Nanobody substitutions at a helix and loop surface of a gene transfer agent family protein

The surface covered by this nanobody had two main parts: a helical stretch where acidic and hydrophobic side chains lay side by side, and a segment near the C-terminus that ran from a helix into a lysine-bearing loop. The target was a gene transfer agent family protein from Asticcacaulis, possibly a single domain of it. All structures and binding outcomes here were computer predictions, with nothing measured in the laboratory.

Target sequence: MTIKARGGDFVTIDGGKHAVLLTLRGLAAVEDESGFNGVDEIAVAVLNAHVKTFNRLLVECLVDGGLEREAATVLNVSSAEFQAAFQVVKTLVMQLFPKKAGAGGGEKVRKTPGATSGPTG

Starting nanobody sequence: EVQLVESGGGLVQTGGSLRLSCTASGSISSFKFMGWYRQVPGTQYELVAGILKSGSTIYEDSVKGRFTISRDNAKNTLYLQMNSLKPEDTGMYYCAGSKLLFTLGSWGQGTQVTVSS

This is the structural model for those sequences.
């Protein structure tokens, strides 16, 4: 099962491409290590670029993506790599927010089908 | 189930301001998350601004510094103050609330915001 099929993505850190996967396990691990009271507060902190919370969540996402924990904790993220990695994780975190019923999956753009009332012959 | 109704949309010129309101049919105090979403026809809904029960807020990058979200639990109302409006802010704006992330939320019917050049 590919990382994309599991709802994950990839980041580039220290020149290496790494799988990331956002899970309830990872969110719970960040919750346990932080002063945040709930997954929703963690999500908002990450989206607001709270660097400490982002780094903790990135480590958990890398581990769930298959990287050994020790390696995940010592990865060196340059400022350029940080921005790209942040955008990837931000996209994953945005999927935690409410969705409207009946919204199509997967597509970014959807056109409304034309209403037709055909004549009968 | 709590019903949400948006108001305050309209036509405004670039640089103008609008204040959107979202009034609930019941208490919003149980919503851990409330937010404003917008959609341009043929696109996905995007979160414009969100607010947690704790008061923590989040804004889409393109609206930071221009829009302000607030909630008044006593009045069961969510607000969006929109300043320095740009044509790209044009869209249908929806109010949504939920008790938990990962769930379908309660959604309003939307209010149209149109920003002319």
């Amino acid at each position: 099962m590919t990382i994309k099929a599991r709802g994950g993505d990839f980041v580039t850190i220290d020149g290496g491409k790494h799988a990331v996967l956002l899970t309830l396990r990872g969110l719970a691990a960040v919750e346990d290590e932080s002063g945040f009271n709930g997954v929703d507060e963690i999500a908002v902190a990450v989206l607001n670029a709270h660097v400490k919370t982002f780094n903790r969540l990135l480590v958990e996402c890398l581990v769930d993506g298959g990287l050994e924990r020790e390696a995940a904790t010592v990865l060196n993220v340059s400022s350029a790599e940080f921005q790209a990695a942040f955008q990837v994780v931000k996209t994953l975190v945005m999927q935690l927010f409410p969705k409207k019923a009946g919204a199509g999956g997967g597509e970014k753009v959807r056109k409304t089908p034309g209403a037709t009332s055909g004549p009968t012959g | 189930e709590v019903q949400l109704v948006e108001s305050g949309g309209g036509l405004v010129q670039t640089g103008g301001s609008l204040r959107l309101s979202c009034t609930a049919s019941g208490s919003i105090s149980s919503f851990k998350f409330m937010g404003w979403y917008r959609q341009v026809p043929g696109t996905q809904y995007e979160l414009v601004a969100g607010i947690l029960k704790s008061g923590s807020t989040i804004y889409e990058d393109s609206v930071k510094g221009r829009f302000t979200i607030s909630r008044d639990n006593a009045k069961n109302t969510l607000y969006l103050q929109m300043n320095s409006l740009k044509p790209e802010d044009t869209g249908m704006y929806y109010c949504a609330g939920s008790k938990l992330l990962f769930t379908l939320g309660s959604w309003g019917q939307g209010t149209q915001v149109t920003v002319s050049s």

Residues are numbered sequentially along each chain, without an antibody numbering scheme. At the start, the binder's CDR2 lay along the target helix from Asp40 to Asn48, while CDR1, CDR3 and several framework residues met the target's Met94 to Ala101 segment. Each candidate carried a pair of substitutions and was compared with the baseline, the best design up to that point.

The first candidate, L52R in CDR2 with T103W in CDR3, was predicted to impair binding severely. The binder's Leu52 had rested against the target's Asp40, Glu41 and Val44, whereas Thr103 only grazed the target's Pro98 and Lys99. No reliable pose emerged. Arginine might seem suited to acidic neighbours, but it may have fitted poorly beside Val44, and the bulky tryptophan could also have been responsible.

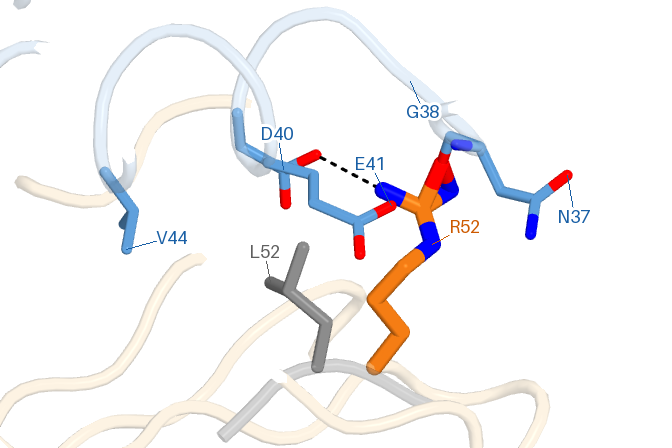
L52R near the target's Asp40, Glu41 and Val44, with the old side chain gray, the new one orange and target residues blue. Each close-up shows one of several predicted models, with close polar atoms joined by dashes; the description keeps to bonds found in a majority of the models.

L52K with L101V gave a far poorer predicted binder, again without a dependable pose. In CDR3, Leu101 had bridged the target's Asp40, Leu96 and Phe97. The shorter valine may have been unable to span that gap, while lysine put a charge where the binder's Leu52 had offered a nonpolar surface.

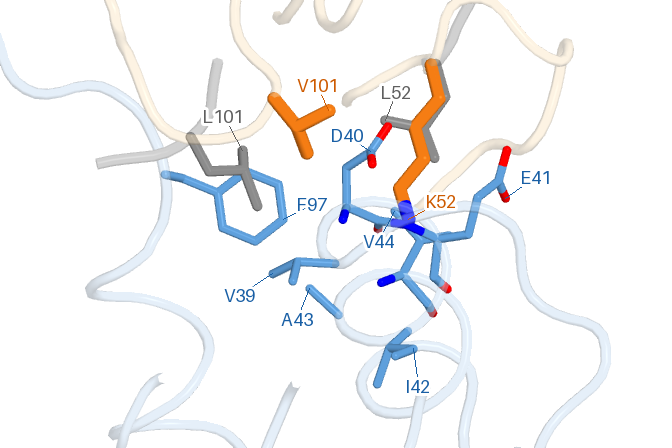
L101V and L52K laid onto the earlier pose, near the target's Asp40, Glu41, Val44 and Phe97.

I58A in CDR2 and L104E in CDR3 left predicted binding about the same. Alanine still reached the target's Leu47, as isoleucine had. Glu104 gave up leucine's contact with the target's Lys99 but hydrogen-bonded to the backbone of Ala101. The pose shifted, bringing the binder's Trp107 against the target's Pro98 and breaking the salt bridge from the binder's Asp61 to Lys90. Gains and losses may have cancelled, and the baseline stayed.

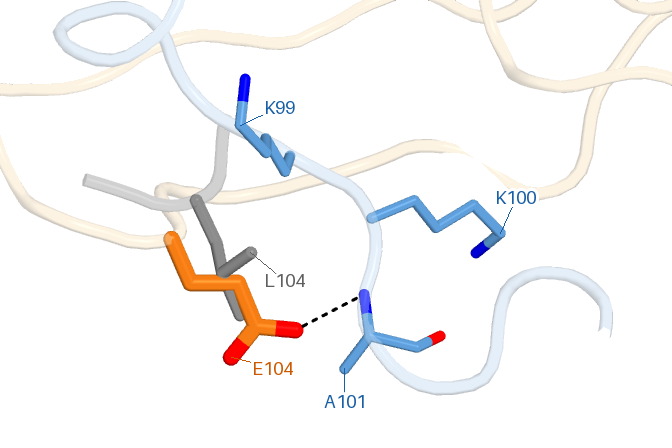
L104E beside the target's Lys99, Lys100 and Ala101.

Combining F102I and G105N in CDR3 was predicted to be very harmful. Phe102 had lain against the target's Leu24 and Leu96 and shared a backbone hydrogen bond with the latter; Gly105 had only brushed the target's loop. With no trustworthy pose, the cause was unclear, though isoleucine's branching next to the backbone or asparagine's added bulk could have disturbed CDR3.

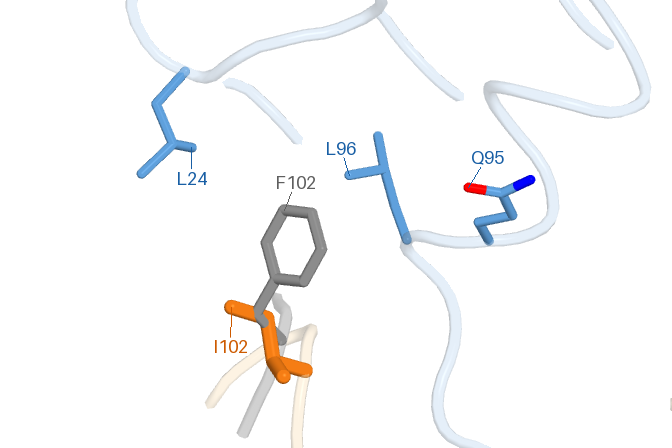
F102I beside the target's Leu24, Gln95 and Leu96.

F33V in CDR1 with S54R in CDR2 was predicted to impair binding. Val33 kept phenylalanine's contacts with the target's Phe97 and Pro98, but Arg54 bonded to the backbone of Asn37 in place of serine's partner, Glu41. The pose moved, adding a backbone bond from the binder's Gly105 to Lys99. However, the binder lost its Lys32 salt bridge to Asp40, its Leu101 contact with Phe97 and its Phe102 bond to Leu96, which probably outweighed the gains.

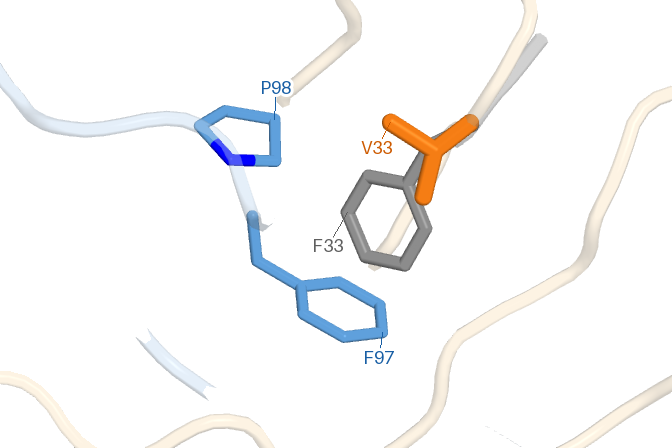
F33V near the target's Phe97 and Pro98, with the old binder laid onto the new pose.

The CDR3 substitutions L100N and L104E produced a better predicted binder. Asn100 skimmed the target's Asp40, where leucine had made no lasting contact, and Glu104 no longer held the target at all. The gains lay nearby: the binder's Leu101 formed a backbone hydrogen bond to Asp40, Phe102 reached Val39 and Trp107 met Pro98, although Phe102 lost its bond to Leu96. Replacing two leucines with polar residues may have let CDR3 settle differently. This candidate became the baseline.

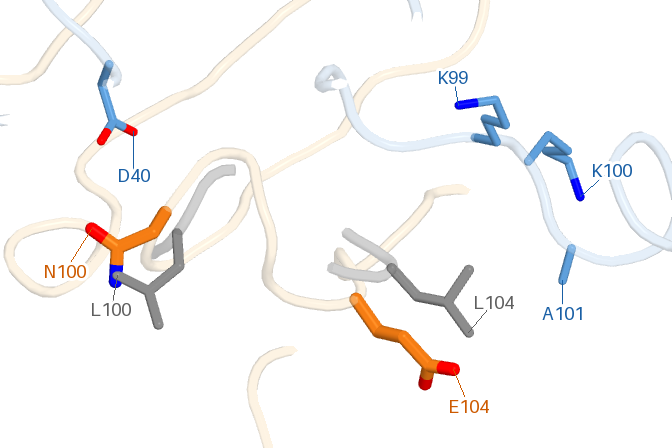
L104E and L100N with the target's Asp40 and Lys99 to Ala101.

Adding I58V and G105A was predicted to improve binding further. The binder's Val58 kept the target's Leu47 but gave up the contact isoleucine had by then made with Val44. Ala105 set its methyl group against the target's Pro98, where glycine had no stable contact, and the binder's Lys32 gained contact with Asp40. Extra nonpolar contact with the proline ring was a plausible reason, though neither substitution was tested alone. Both were carried forward.

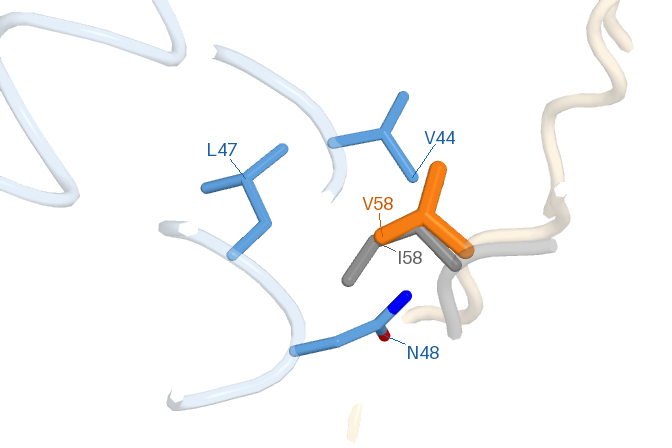
I58V beside the target's Val44, Leu47 and Asn48.

F33R with L52S was predicted to impair binding greatly, and no credible pose was found. The binder's Phe33 had covered the target's Phe97 and Pro98, and Leu52 had covered Val44 and its acidic neighbours. Charged arginine and small, polar serine presumably left these patches without suitable partners.

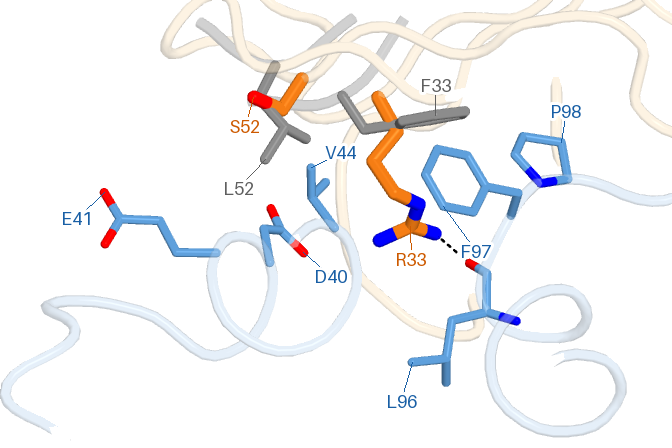
F33R and L52S with the target's Asp40, Glu41, Val44, Phe97 and Pro98.

At the same positions, F33A and L52E also made a much poorer predicted binder. It docked differently, with Ala33 against the target's Met94 and Phe97, away from Pro98, and Glu52 against Leu47. Glutamate would probably have been repelled by the target's Asp40 and Glu41 at the old site, and alanine offered little of the surface of the lost ring.

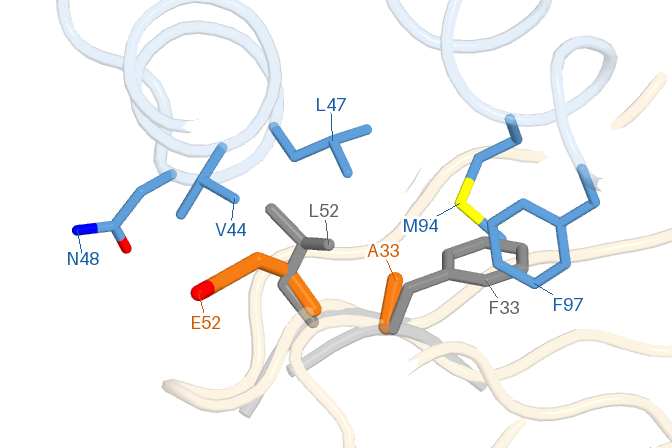
L52E and F33A near the target's Leu47, Met94 and Phe97, with the old binder laid onto the new pose.

S54D together with A105S was predicted to be harmful. Ser105 still touched the target's Pro98, but Asp54 replaced a hydrogen bond to the target's Glu41 with a neighbouring negative charge. The binder's Ser56 also lost its bond to Glu41. Repulsion seemed the likeliest cause, despite a new salt bridge between the binder's Lys32 and that glutamate.

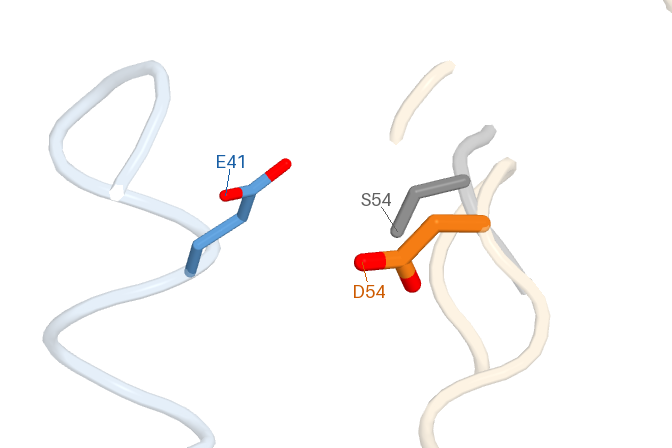
S54D beside the target's Glu41.

S98G and N100G, both in CDR3, were predicted to be harmless but brought no gain. The binder's Ser98 had only a faint contact with the target's Pro98, which glycine lost, and Gly100 skimmed Asp40 just as asparagine had. Neither side chain appeared to bear much load. The baseline was unchanged.

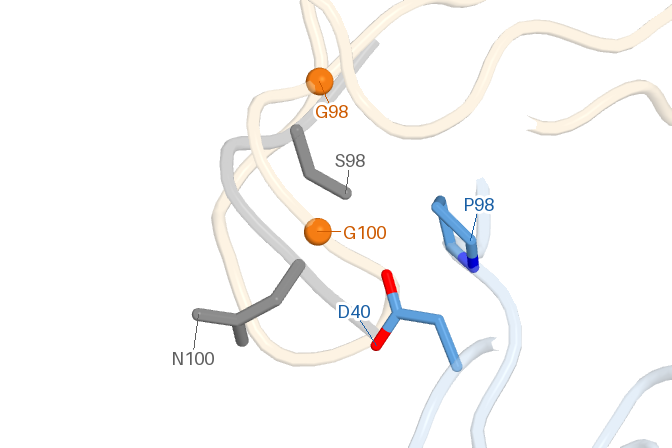
N100G and S98G near the target's Asp40 and Pro98.

A candidate with S54P and L101S was a poorer predicted binder. Proline could not donate a hydrogen bond to the target's Glu41, and the bond from the binder's Ser56 disappeared too. Ser101 stayed against the target's Asp40 but lost leucine's backbone bond to it and its contacts with Leu96 and Phe97. Both halves of the site were thus loosened, and either could explain the decline.

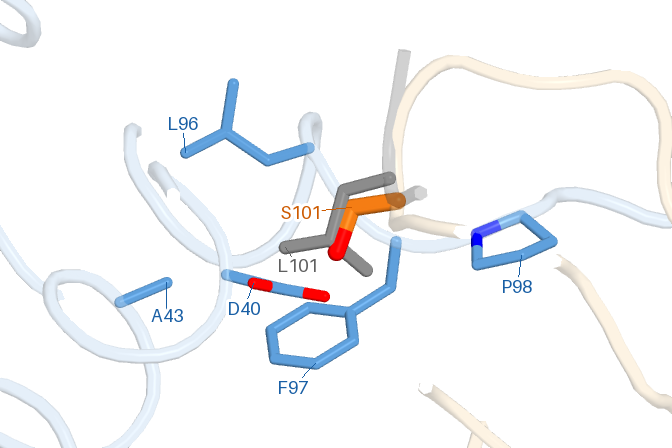
L101S among the target's Asp40, Ala43, Leu96, Phe97 and Pro98.

K32N in CDR1 with F102L in CDR3 was predicted to be helpful. Lys32 had been leaning on the target's Asp40 while bonding to the backbone of Asn37; the shorter Asn32 hydrogen-bonded directly to Asp40. Leu102 kept the target's Leu24 and Val39 but gave up phenylalanine's contacts with Leu27 and Leu96. A well-placed polar bond or an easier hydrophobic fit may have mattered more than the extent of contact. The pair entered the baseline.

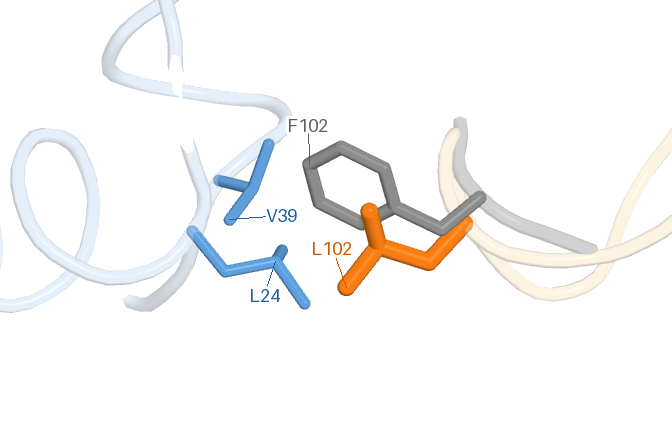
F102L near the target's Leu24 and Val39, with the old binder laid onto the new pose.

Predicted binding hardly moved with F33I and S54N. Ile33 kept the target's Phe97 and exchanged Pro98 for Asp40, while Asn54 preserved serine's hydrogen bond to Glu41. The binder's Tyr37 and Ser56 lost their bonds to the Pro98 backbone and Glu41, respectively, suggesting that neither was essential. The substitutions were not kept.

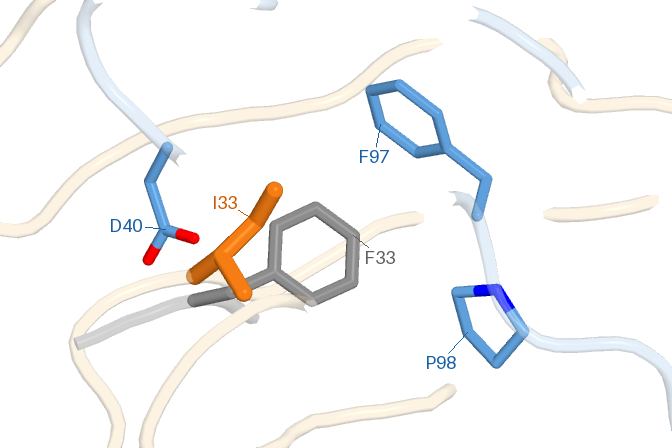
F33I beside the target's Asp40, Phe97 and Pro98.

S54M with S98A was likewise predicted to be neutral, and the baseline stood. Methionine lost the hydrogen bond to the target's Glu41, and alanine lost a marginal contact with the target's Pro98. The bond from binder position 54 therefore seemed dispensable, so its loss alone was unlikely to explain the earlier declines.

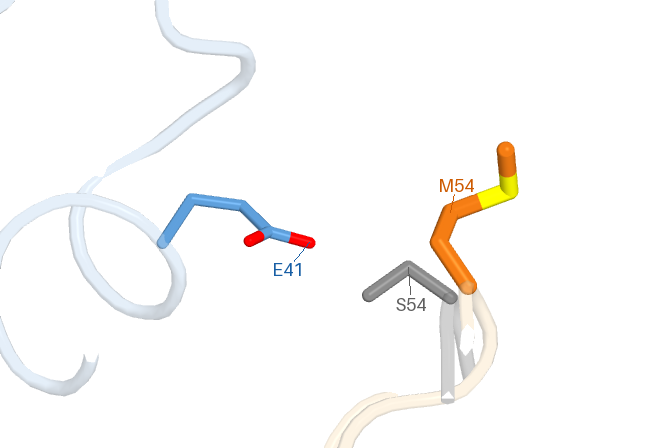
S54M beside the target's Glu41.

The CDR2 pair L52P and S56N was predicted to impair binding sharply. Pro52 touched the target's Val44 but no longer Asp40 or Glu41, and Asn56 traded serine's bond to Glu41 for a glancing contact with Val44. The binder's Asn32 and Ser54 also lost their bonds to the acidic pair, while Leu101 gained Pro98. Proline's short reach and constrained backbone may have undone the surrounding polar network.

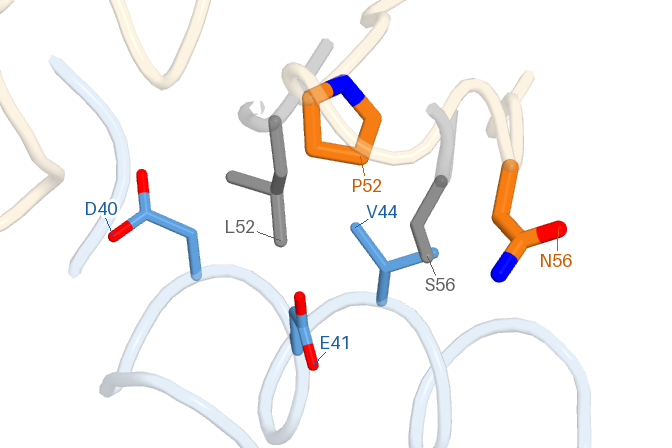
L52P and S56N against the target's Asp40, Glu41 and Val44.

N100L with L102Y made an equally good predicted binder, without displacing the baseline. The restored Leu100 sat more fully against the target's Asp40. Tyr102 kept Val39, lost Leu24 and made a backbone hydrogen bond with the target's Leu96. These exchanges apparently balanced, and asparagine was evidently not required at binder position 100.

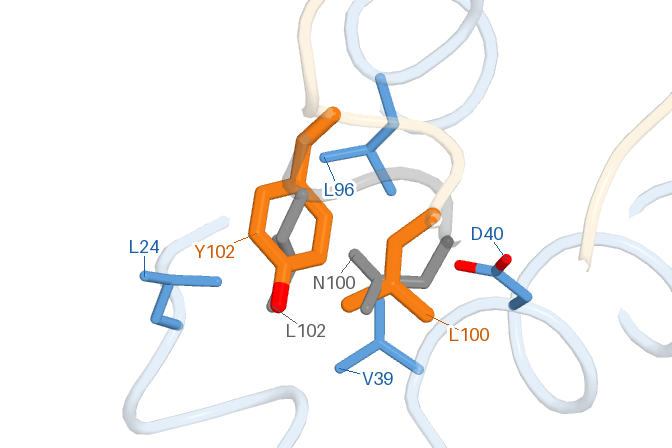
L102Y and N100L with the target's Leu24, Val39, Asp40 and Leu96.

F33Y and N100D had little effect on predicted binding and were set aside. Tyrosine preserved the ring contacts with the target's Phe97 and Pro98, and aspartate, like asparagine, only grazed Asp40, perhaps too lightly for repulsion to matter. A shift in pose cost the binder its Tyr37 bond to the Pro98 backbone and its Leu101 contact with Leu96, with no evident penalty.

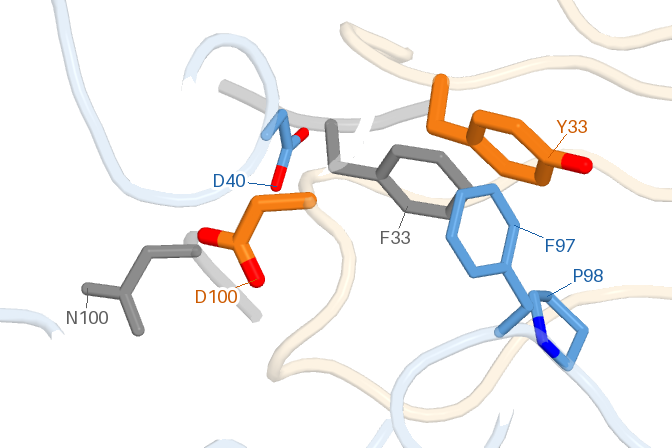
F33Y and N100D near the target's Asp40, Phe97 and Pro98.

S56G with T57V, in CDR2, was predicted to be harmless, though no improvement. Gly56 lost the hydrogen bond to the target's Glu41 and just brushed Val44. Val57 kept threonine's bond to the target's Asn48, presumably because that bond used the binder's backbone and needed no side-chain hydroxyl.

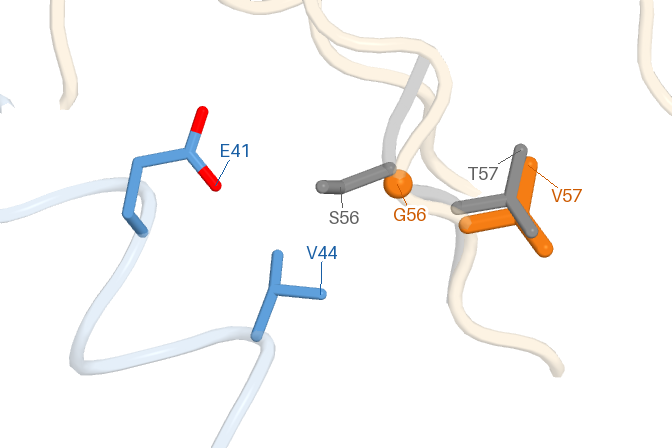
T57V and S56G near the target's Glu41 and Val44.

The best design overall carried K32N, I58V, L100N, F102L, L104E and G105A. It was a far better predicted binder than the starting nanobody, with a confidently modelled interface.

Final nanobody sequence: EVQLVESGGGLVQTGGSLRLSCTASGSISSFNFMGWYRQVPGTQYELVAGILKSGSTVYEDSVKGRFTISRDNAKNTLYLQMNSLKPEDTGMYYCAGSKNLLTEASWGQGTQVTVSS

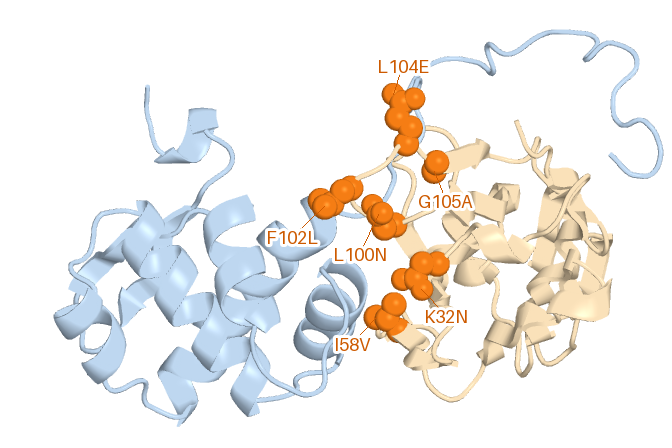
The whole final complex, with the target pale blue, the binder pale orange and side chains that differ from the start as orange spheres.

For this target, the predictions favored a hydrophobic core edged with neutral polar groups, although the paired substitutions left individual contributions uncertain. The most consistent preference was for the binder's Leu52 over the target's Asp40, Glu41 and Val44: every candidate that replaced it fared far worse. Leucine was also favored at binder position 101, bridging Asp40, Leu96 and Phe97, along with a large hydrophobic or aromatic residue at 33 against Phe97. Position 102 accommodated leucine, phenylalanine or tyrosine near the target's Val39. The best design added Asn32 bonded to Asp40, Val58 against the target's Leu47 and Ala105 against Pro98. Its unchanged framework residues Tyr37, Tyr45, Leu47, Asp61, Tyr94 and Trp107 supported the target's segment from Lys90 to Ala103.

Binder positions 56, 57, 98 and 100 tolerated variation, as did 54 with serine, asparagine or methionine, and 104 accepted glutamate. The predictions argued against charged, small or proline residues at 52, shorter side chains at 101, and arginine, alanine or valine at 33. Aspartate, arginine and proline at 54 appeared only in poorer candidates, as did T103W and the F102I and G105N pair. Adding positive charge near the target's acidic residues never gave a better predicted binder.